# Reading a minibinder's interface with FabZ

The binder covers a patch of FabZ made of several loops, part of a helix and a stretch of strand, with both greasy and charged side chains on display. The target, from Brumimicrobium, is a dehydratase of bacterial fatty acid synthesis.

Target sequence: MESIISEHEIQNLLPQKAPFTMVSHLLSFDSESIKTGLNIEDHNIFIEEGCFNESGMIENIAQSIALHIGYRYQLLNIEAPLGYIGAVNKVQLFKRPKVNSEIVTVVNVIKEFMGVTLVEGKVLCNDEIMLTASMKTVLSET

Starting binder, 73 residues: ESEIDKLDKELKKLLEKIPDSDIKDIIKYAMDNYSFFEDFAKEDMSDPDADKPEEVSIFLRYQKSLLKFLKKQ

Folding the sequences together gives this model.
Amino acid sequence: MESIISEHEIQNLLPQKAPFTMVSHLLSFDSESIKTGLNIEDHNIFIEEGCFNESGMIENIAQSIALHIGYRYQLLNIEAPLGYIGAVNKVQLFKRPKVNSEIVTVVNVIKEFMGVTLVEGKVLCNDEIMLTASMKTVLSET
Amino acid sequence: ESEIDKLDKELKKLLEKIPDSDIKDIIKYAMDNYSFFEDFAKEDMSDPDADKPEEVSIFLRYQKSLLKFLKKQ
Repeated sequence: MESIISEHEIQNLLPQKAPFTMVSHLLSFDSESIKTGLNIEDHNIFIEEGCFNESGMIENIAQSIALHIGYRYQLLNIEAPLGYIGAVNKVQLFKRPKVNSEIVTVVNVIKEFMGVTLVEGKVLCNDEIMLTASMKTVLSET
Repeated sequence: ESEIDKLDKELKKLLEKIPDSDIKDIIKYAMDNYSFFEDFAKEDMSDPDADKPEEVSIFLRYQKSLLKFLKKQ
């Protein structure tokens, strides 16, 4: 799994720090989407019965959105504002990834209006869908 | 008193016992990040016979995961 930036750089772009960081790789990026990676380690906060639970996958999607914003603003050489989760909708859980698996998360920006961003997120493990969700984020003014 | 309110109180109590640190600040942020779920979940839990939406179940599990982590500190 090859990352565009280091895990250290990802942590610097995110408000969530270790051990709460739920993204370790930036796999691809454009103006309307991001693909991230995470290795599911046994000490992760969201491990339950040897699996990464749905709350962890929602947090992984949320942090992927935060990374999309943070990386975009870094490329523009502008300080990124803080963001908050305003809504989580249409959550479908198919399967929980096991400890020592790698997940890939794809987030597509659907609509962006006045600091509110609507996205759709999908968590994959071994090309199999684990969870899908729609989310809205709200940016604060800096 | 809802289950979410009970877990929130327990989380805050344990967090207060942790010395000031980066870990303490990170968990405070994590608890605040989903505050909107708290209001939604309280409305759903007013009827004990009502089915909980998937989002409420995810928030309860989020609180339980944080609680488990804090008990190890």

All structures and binding changes here are a computer model's predictions, not observations.

The binder's second and third helices face the target's P15–F20 and I45–E48 loops, its N53–E59 segment, and the strand and loop from I85 to V91. Each step modifies the baseline, meaning the best design so far. Substitutions always refer to the binder.

## I26Q

Is I26Q predicted to improve or worsen binding? It improves it, and becomes the baseline.

The binder's I26, on the second helix, packs against the target's K17 and F20. Glutamine keeps both contacts, adds target Q16, and hydrogen-bonds to the backbone of target P15 and K17. Its amide probably satisfies polar backbone groups that isoleucine can only cover.

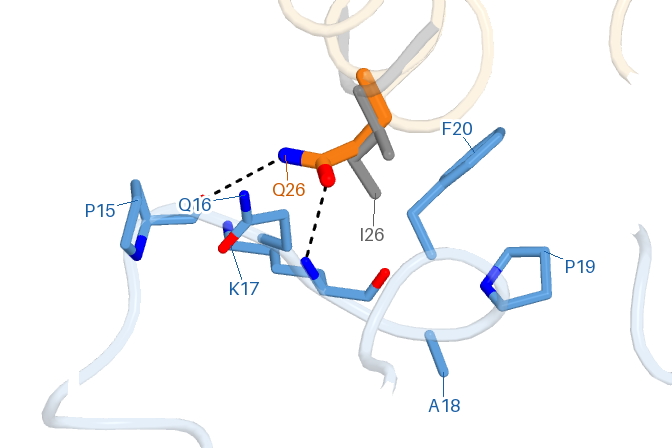
I26Q beside target residues P15–F20, with the old side chain gray, the new one orange and the target's residues blue. Only one of the repeated predictions is pictured each time, with dashes for its possible hydrogen bonds; the discussion ignores those that don't recur across predictions.

## I58L/Y62E

Is the I58L/Y62E variant expected to bind less well than the baseline? Yes, far less well.

On the third helix, the binder's I58 nestles among the target's E54, S55, I58 and V91, while binder Y62 lies against target F46 and S55. The variant cannot be placed reliably on the target. Trading a ring for a charge beside target F46 may be costly, but the reshaped side chain at 58 could also be responsible.

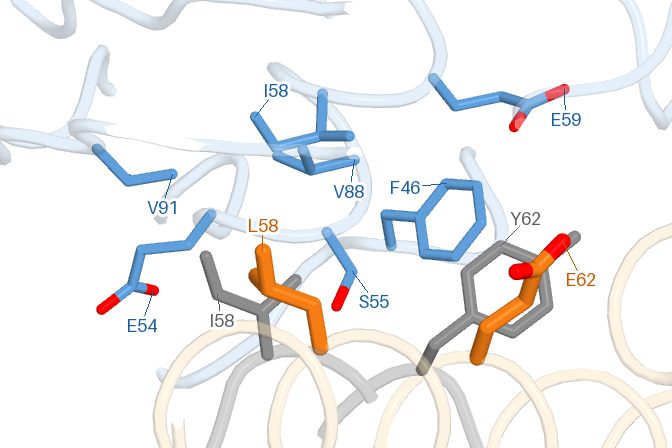
I58L/Y62E with target F46, E54, S55, I58 and V91.

## F37L

Does F37L make a better, worse or equivalent predicted binder? About equivalent, so the baseline stays.

Both phenylalanine and leucine rest against the target's V88 from the second helix. This hydrophobic contact apparently does not require a ring.

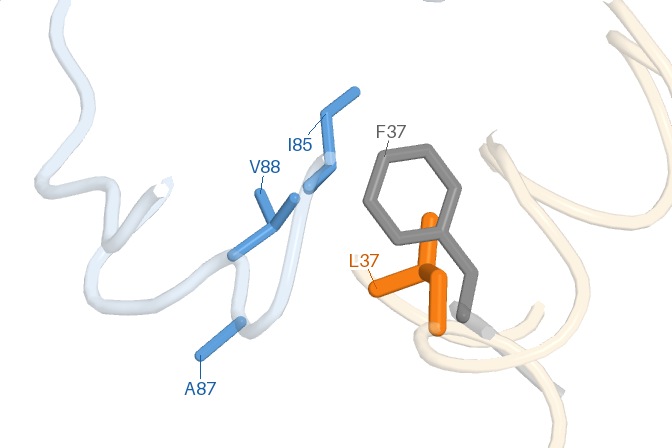
F37L near target I85, A87 and V88.

## F36I/Y62F

Where should F36I/Y62F rank against the baseline in predicted binding? Above it, and both substitutions are carried forward.

Binder position 36 shifts its contact from target Y84 to A87. Binder F62 still touches target F46 and keeps the backbone hydrogen bond with target S55, so the tyrosine hydroxyl seems dispensable. Elsewhere, binder A30, Y34 and F37 gain contacts with target F20, S55 and I58, respectively, while binder R61 loses its salt bridge to target E54. Closer hydrophobic packing may help, though neither substitution can be credited alone.

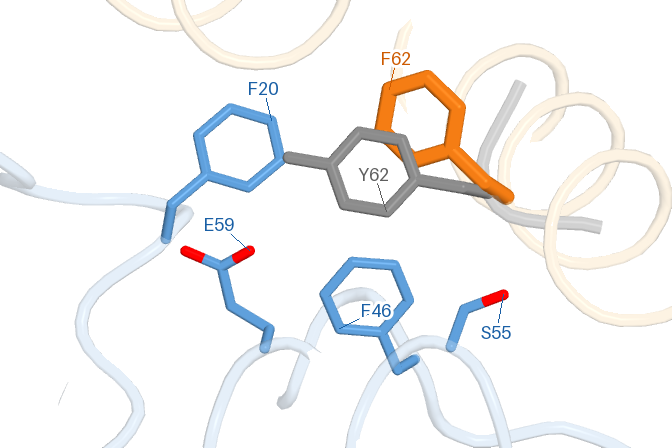
Y62F with target F20, F46, S55 and E59.

## I36M/R61K

Would you expect I36M/R61K to damage the interface? Yes, predicted binding suffers.

Methionine at 36 touches target G86 instead of A87. On the third helix, lysine retains arginine's salt bridge to target E48 but no longer packs against that residue. Hydrogen bonds from binder K52 to target N89 and binder S57 to target E54 also disappear. Keeping the charge may not be enough at 61, although the methionine clouds that inference.

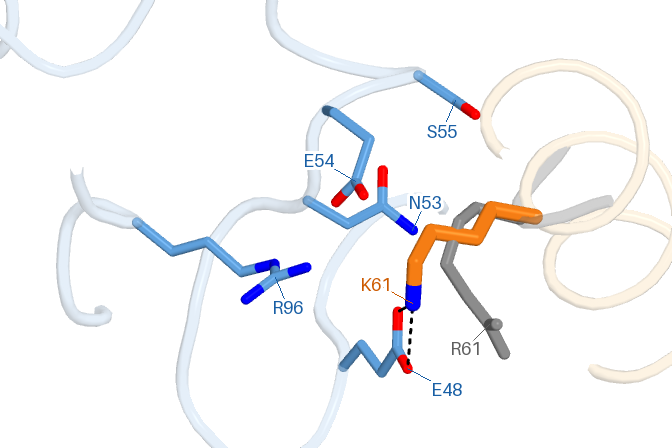
R61K among target E48, N53, E54 and R96.

## Q26R/I36T

Does the model have Q26R/I36T improving or worsening binding? Worsening it.

Arginine at 26 gives up the hydrogen bonds to the backbone of target P15 and K17, bonding to that of A18 instead. Threonine at 36 loses target A87 and only grazes Y84 and I85, and the binder shifts on the target. A poorer match to the loop and reduced hydrophobic packing are both plausible causes.

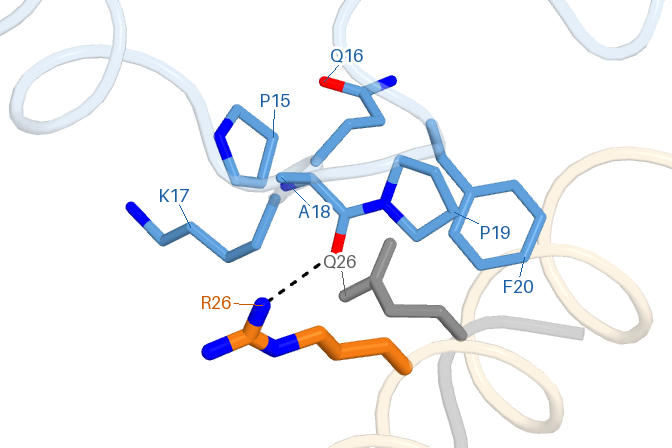
Q26R beside the target's P15–F20 loop.

## L60E

Is L60E predicted to bind less well than the baseline? Yes, by a wide margin.

Neither residue at this third-helix position touches the target consistently, so direct contacts do not explain the result. Binder A30, Y34 and I36 all lose interactions, while others appear. Perhaps leucine helps hold the binder's helices together in a way a charged side chain cannot.

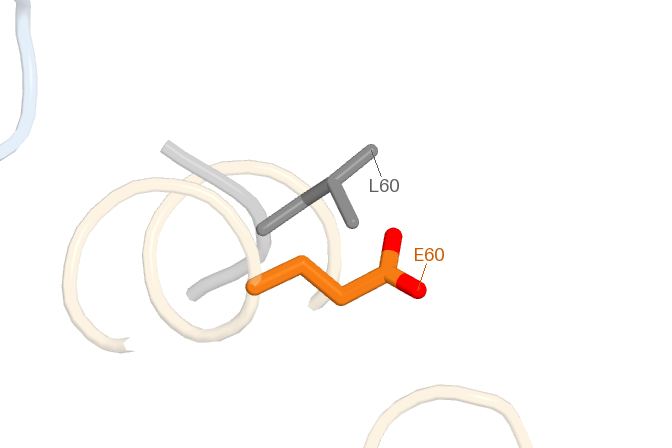
L60E, with no target residue close enough to be drawn.

## R61M

Judge R61M by predicted binding: better, worse or equivalent? Far worse.

Methionine lies along the target's N53, E54 and S55 but cannot form arginine's salt bridge to target E48. The substitution also removes a positive charge from near target R96, yet any relief from repulsion seems outweighed by the lost pairing in this acidic patch.

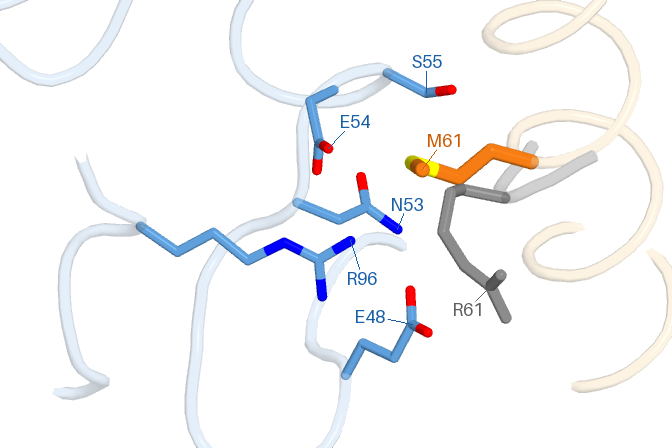
R61M among target E48, N53, E54, S55 and R96.

## S57K/I58Q

How should S57K/I58Q rank against the baseline in modelled binding? Far below it.

The binder's S57 hydrogen-bonds to target E54, and its I58 packs against target E54, I58 and V91. With both replaced, no dependable bound arrangement emerges. Lysine may be too bulky, or glutamine too polar for its hydrophobic neighbors; their effects cannot be separated.

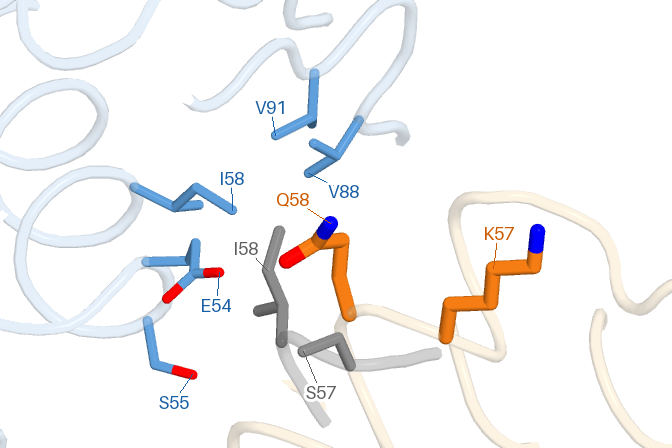
S57K/I58Q with target E54, S55, I58, V88 and V91.

## I27V/R61K

Is I27V/R61K likely to harm the interface? Yes, computed binding weakens.

Valine at 27, on the second helix, still touches target F20, although binder A30 loses its contact with that ring. Lysine at 61 again keeps the salt bridge to target E48 without arginine's packing there. The recurrence casts suspicion on lysine, but the smaller valine may contribute.

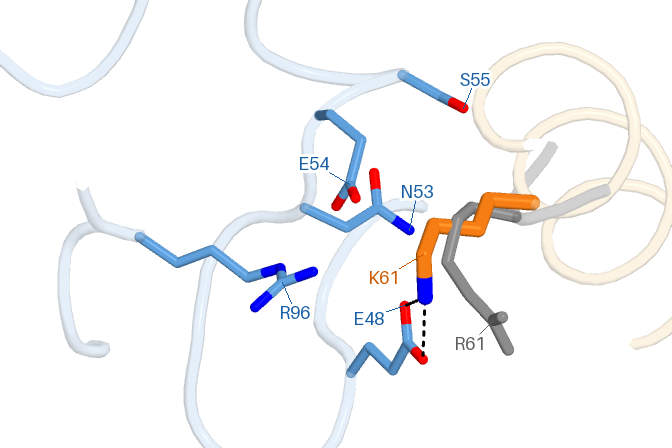
R61K with target E48, N53, E54 and R96.

## Y29M/D51E/E55V

Should Y29M/D51E/E55V improve or worsen predicted binding? It improves it, and all three substitutions join the baseline.

Methionine at 29 takes over tyrosine's packing on target P15 and Q16. In the binder's loop, D51 has no lasting target contact, whereas E51 lies against target N89 and K90 and hydrogen-bonds to the backbone of K90 and V91. Valine at 55 gives up glutamate's contact with target V91, and binder K52 loses its bond to target N89. The extra reach at 51 is an appealing explanation, but it is not tested alone.

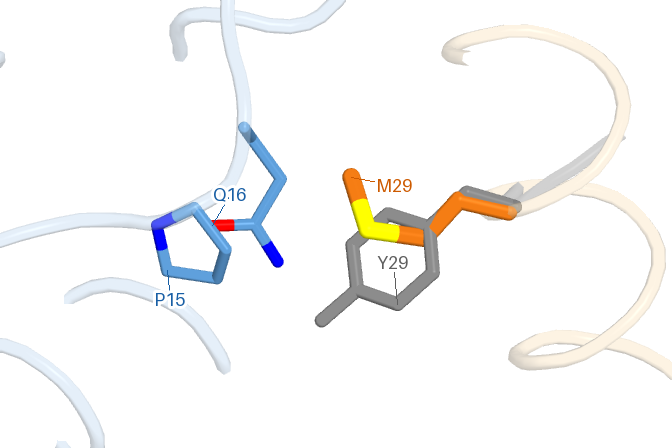
Y29M against target P15 and Q16.

## Y34L/S65V

Is the Y34L/S65V variant modelled as binding less well than the baseline? Yes, much less well.

The binder's Y34 hydrogen-bonds to target S55, including its backbone, while leucine makes no sustained contact. On the third helix, valine at 65 keeps target F46 and adds I45 but forfeits serine's hydrogen bond to target N53. Each substitution removes a hydroxyl, and the added packing apparently fails to compensate.

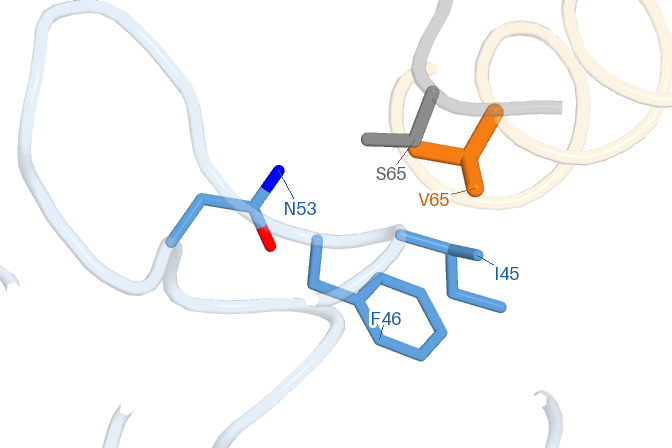
S65V beside target I45, F46 and N53.

## N33Q/R61K

Is N33Q/R61K a better, worse or equivalent binder in the prediction? A worse one.

Either amide at binder position 33 only brushes target Q16. Lysine at 61 forms salt bridges to both target E48 and E54 but loses arginine's packing on E48 and N53. With three lysine variants falling short, arginine's broad, flat tip looks better suited here, though lysine always arrives with another substitution.

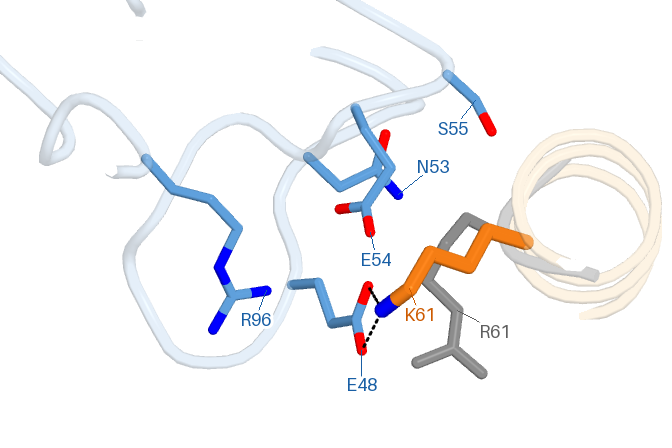
R61K near target E48, N53, E54 and R96.

## D22E/A50S/S65V

Where does D22E/A50S/S65V stand against the baseline in expected binding? Below it.

Glutamate at 22 just reaches target K17, and binder position 50 remains without a regular partner. Valine at 65 touches target I45, F46 and E48, again at the expense of the hydrogen bond to target N53. That loss is a plausible cause, although binder E51 also loses its bond to the backbone of target V91.

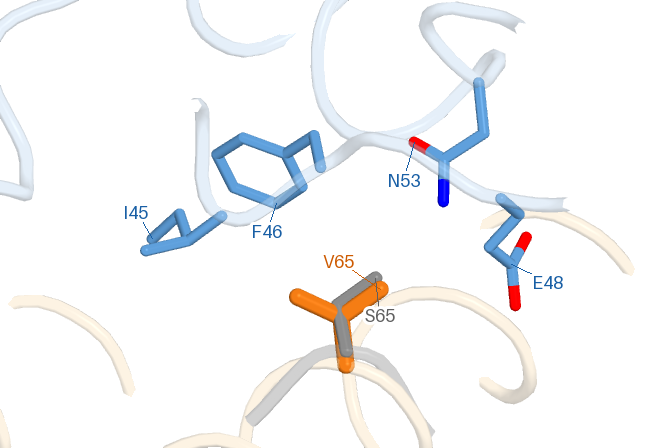
S65V with target I45, F46, E48 and N53.

## F40D/D47M

Would F40D/D47M be expected to damage the interface? No, predicted binding holds about level, and the baseline is kept.

The binder's F40 only skims target V88, and aspartate there makes no stable contact. Neither residue at binder loop position 47 engages the target. Their marginal role probably explains the tolerance. Binder E51 loses its contacts with target N89 and the V91 backbone, suggesting that these particular interactions are not essential.

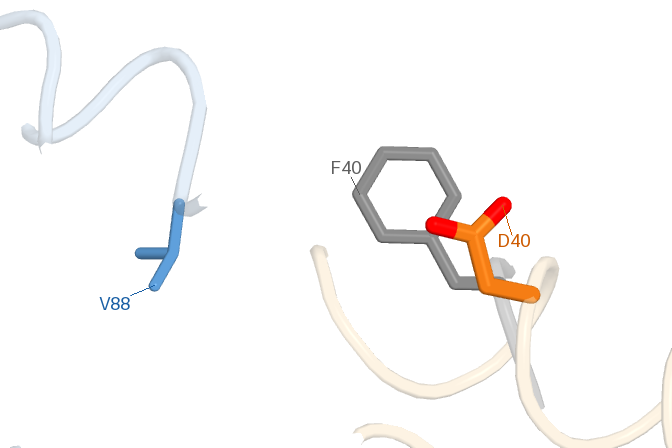
F40D near target V88.

## Q26D

Is binding predicted to improve or worsen with Q26D? It worsens sharply.

Aspartate retains only the contact with target F20, losing the packing on Q16 and K17 and both backbone hydrogen bonds. It is shorter than glutamine and cannot donate a hydrogen bond in its charged form. The loop therefore seems to favor a donor of the right length over polarity alone.

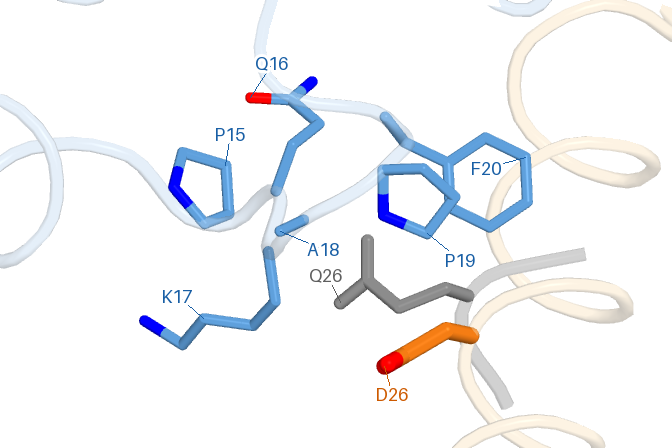
Q26D beside target residues P15–F20.

## S65V

Does S65V alone bind less well than the baseline in the model? Yes, far less well.

Valine again touches target I45 and F46 and loses the hydrogen bond to target N53. Binder E51 also loses contacts with target N89 and K90. This substitution is thus enough to cause a large predicted drop, probably because the site suits a small hydroxyl better than a branched hydrocarbon. The earlier Y34L/S65V result consequently says little about Y34L itself.

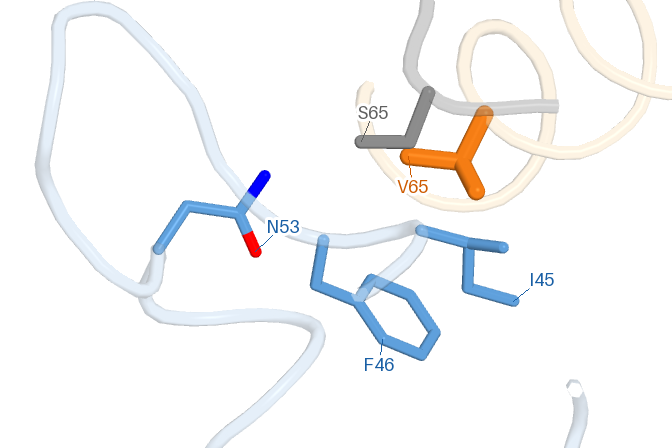
S65V against target I45, F46 and N53.

## M29T/E51Q

Rate the predicted binding of M29T/E51Q: better, worse or equivalent? Worse.

The shorter threonine at 29 loses methionine's packing on target P15 and Q16. Glutamine at 51 still touches target K90 and bonds to the V91 backbone, but loses N89 and the backbone bond to K90. Either loss could account for the decline.

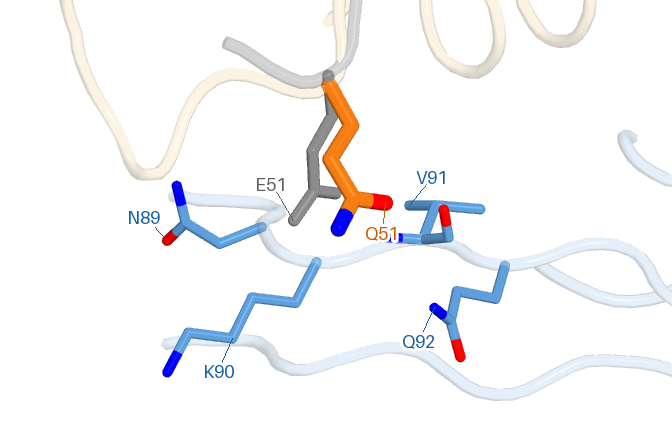
E51Q beside target N89, K90, V91 and Q92.

## The resulting design

The best design carries I26Q/Y29M/F36I/D51E/E55V/Y62F. It has a confidently modelled interface and is predicted to bind far better than the starting binder.

Final sequence: ESEIDKLDKELKKLLEKIPDSDIKDQIKMAMDNYSIFEDFAKEDMSDPDAEKPEVVSIFLRFQKSLLKFLKKQ

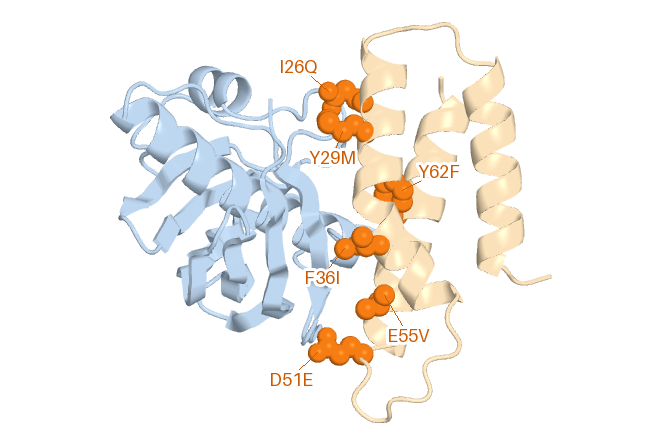
The whole final complex, with the target pale blue, the binder pale orange and side chains that differ from the start as orange spheres.

## What this target wants from a binder

The predictions most clearly favor three polar binder residues: Q26 bonding to the backbone of target P15 and K17, R61 pairing with target E48, and S65 bonding to target N53. They disfavor aspartate at 26, methionine at 61 and valine at 65. Arginine at 26 and lysine at 61 also fare worse, though only in combinations.

Around these, the favored designs supply hydrophobic packing: binder I27 and A30 on target F20, M29 on P15 and Q16, I36 near G86, phenylalanine or leucine at 37 on V88, I58 on the target's I58 and V91, F62 on F46, and F69 on P19 and I45. Binder Y34, E51 and S57 add hydrogen bonds to target S55, the K90–V91 backbone and E54, respectively, though their individual worth is unresolved.

Binder positions 40 and 47 appear tolerant, but a lack of contact is no guarantee of freedom, since glutamate in place of L60 is strongly disfavored. Above all, the predictions argue against giving up a well-placed hydrogen bond or salt bridge for extra hydrophobic contact.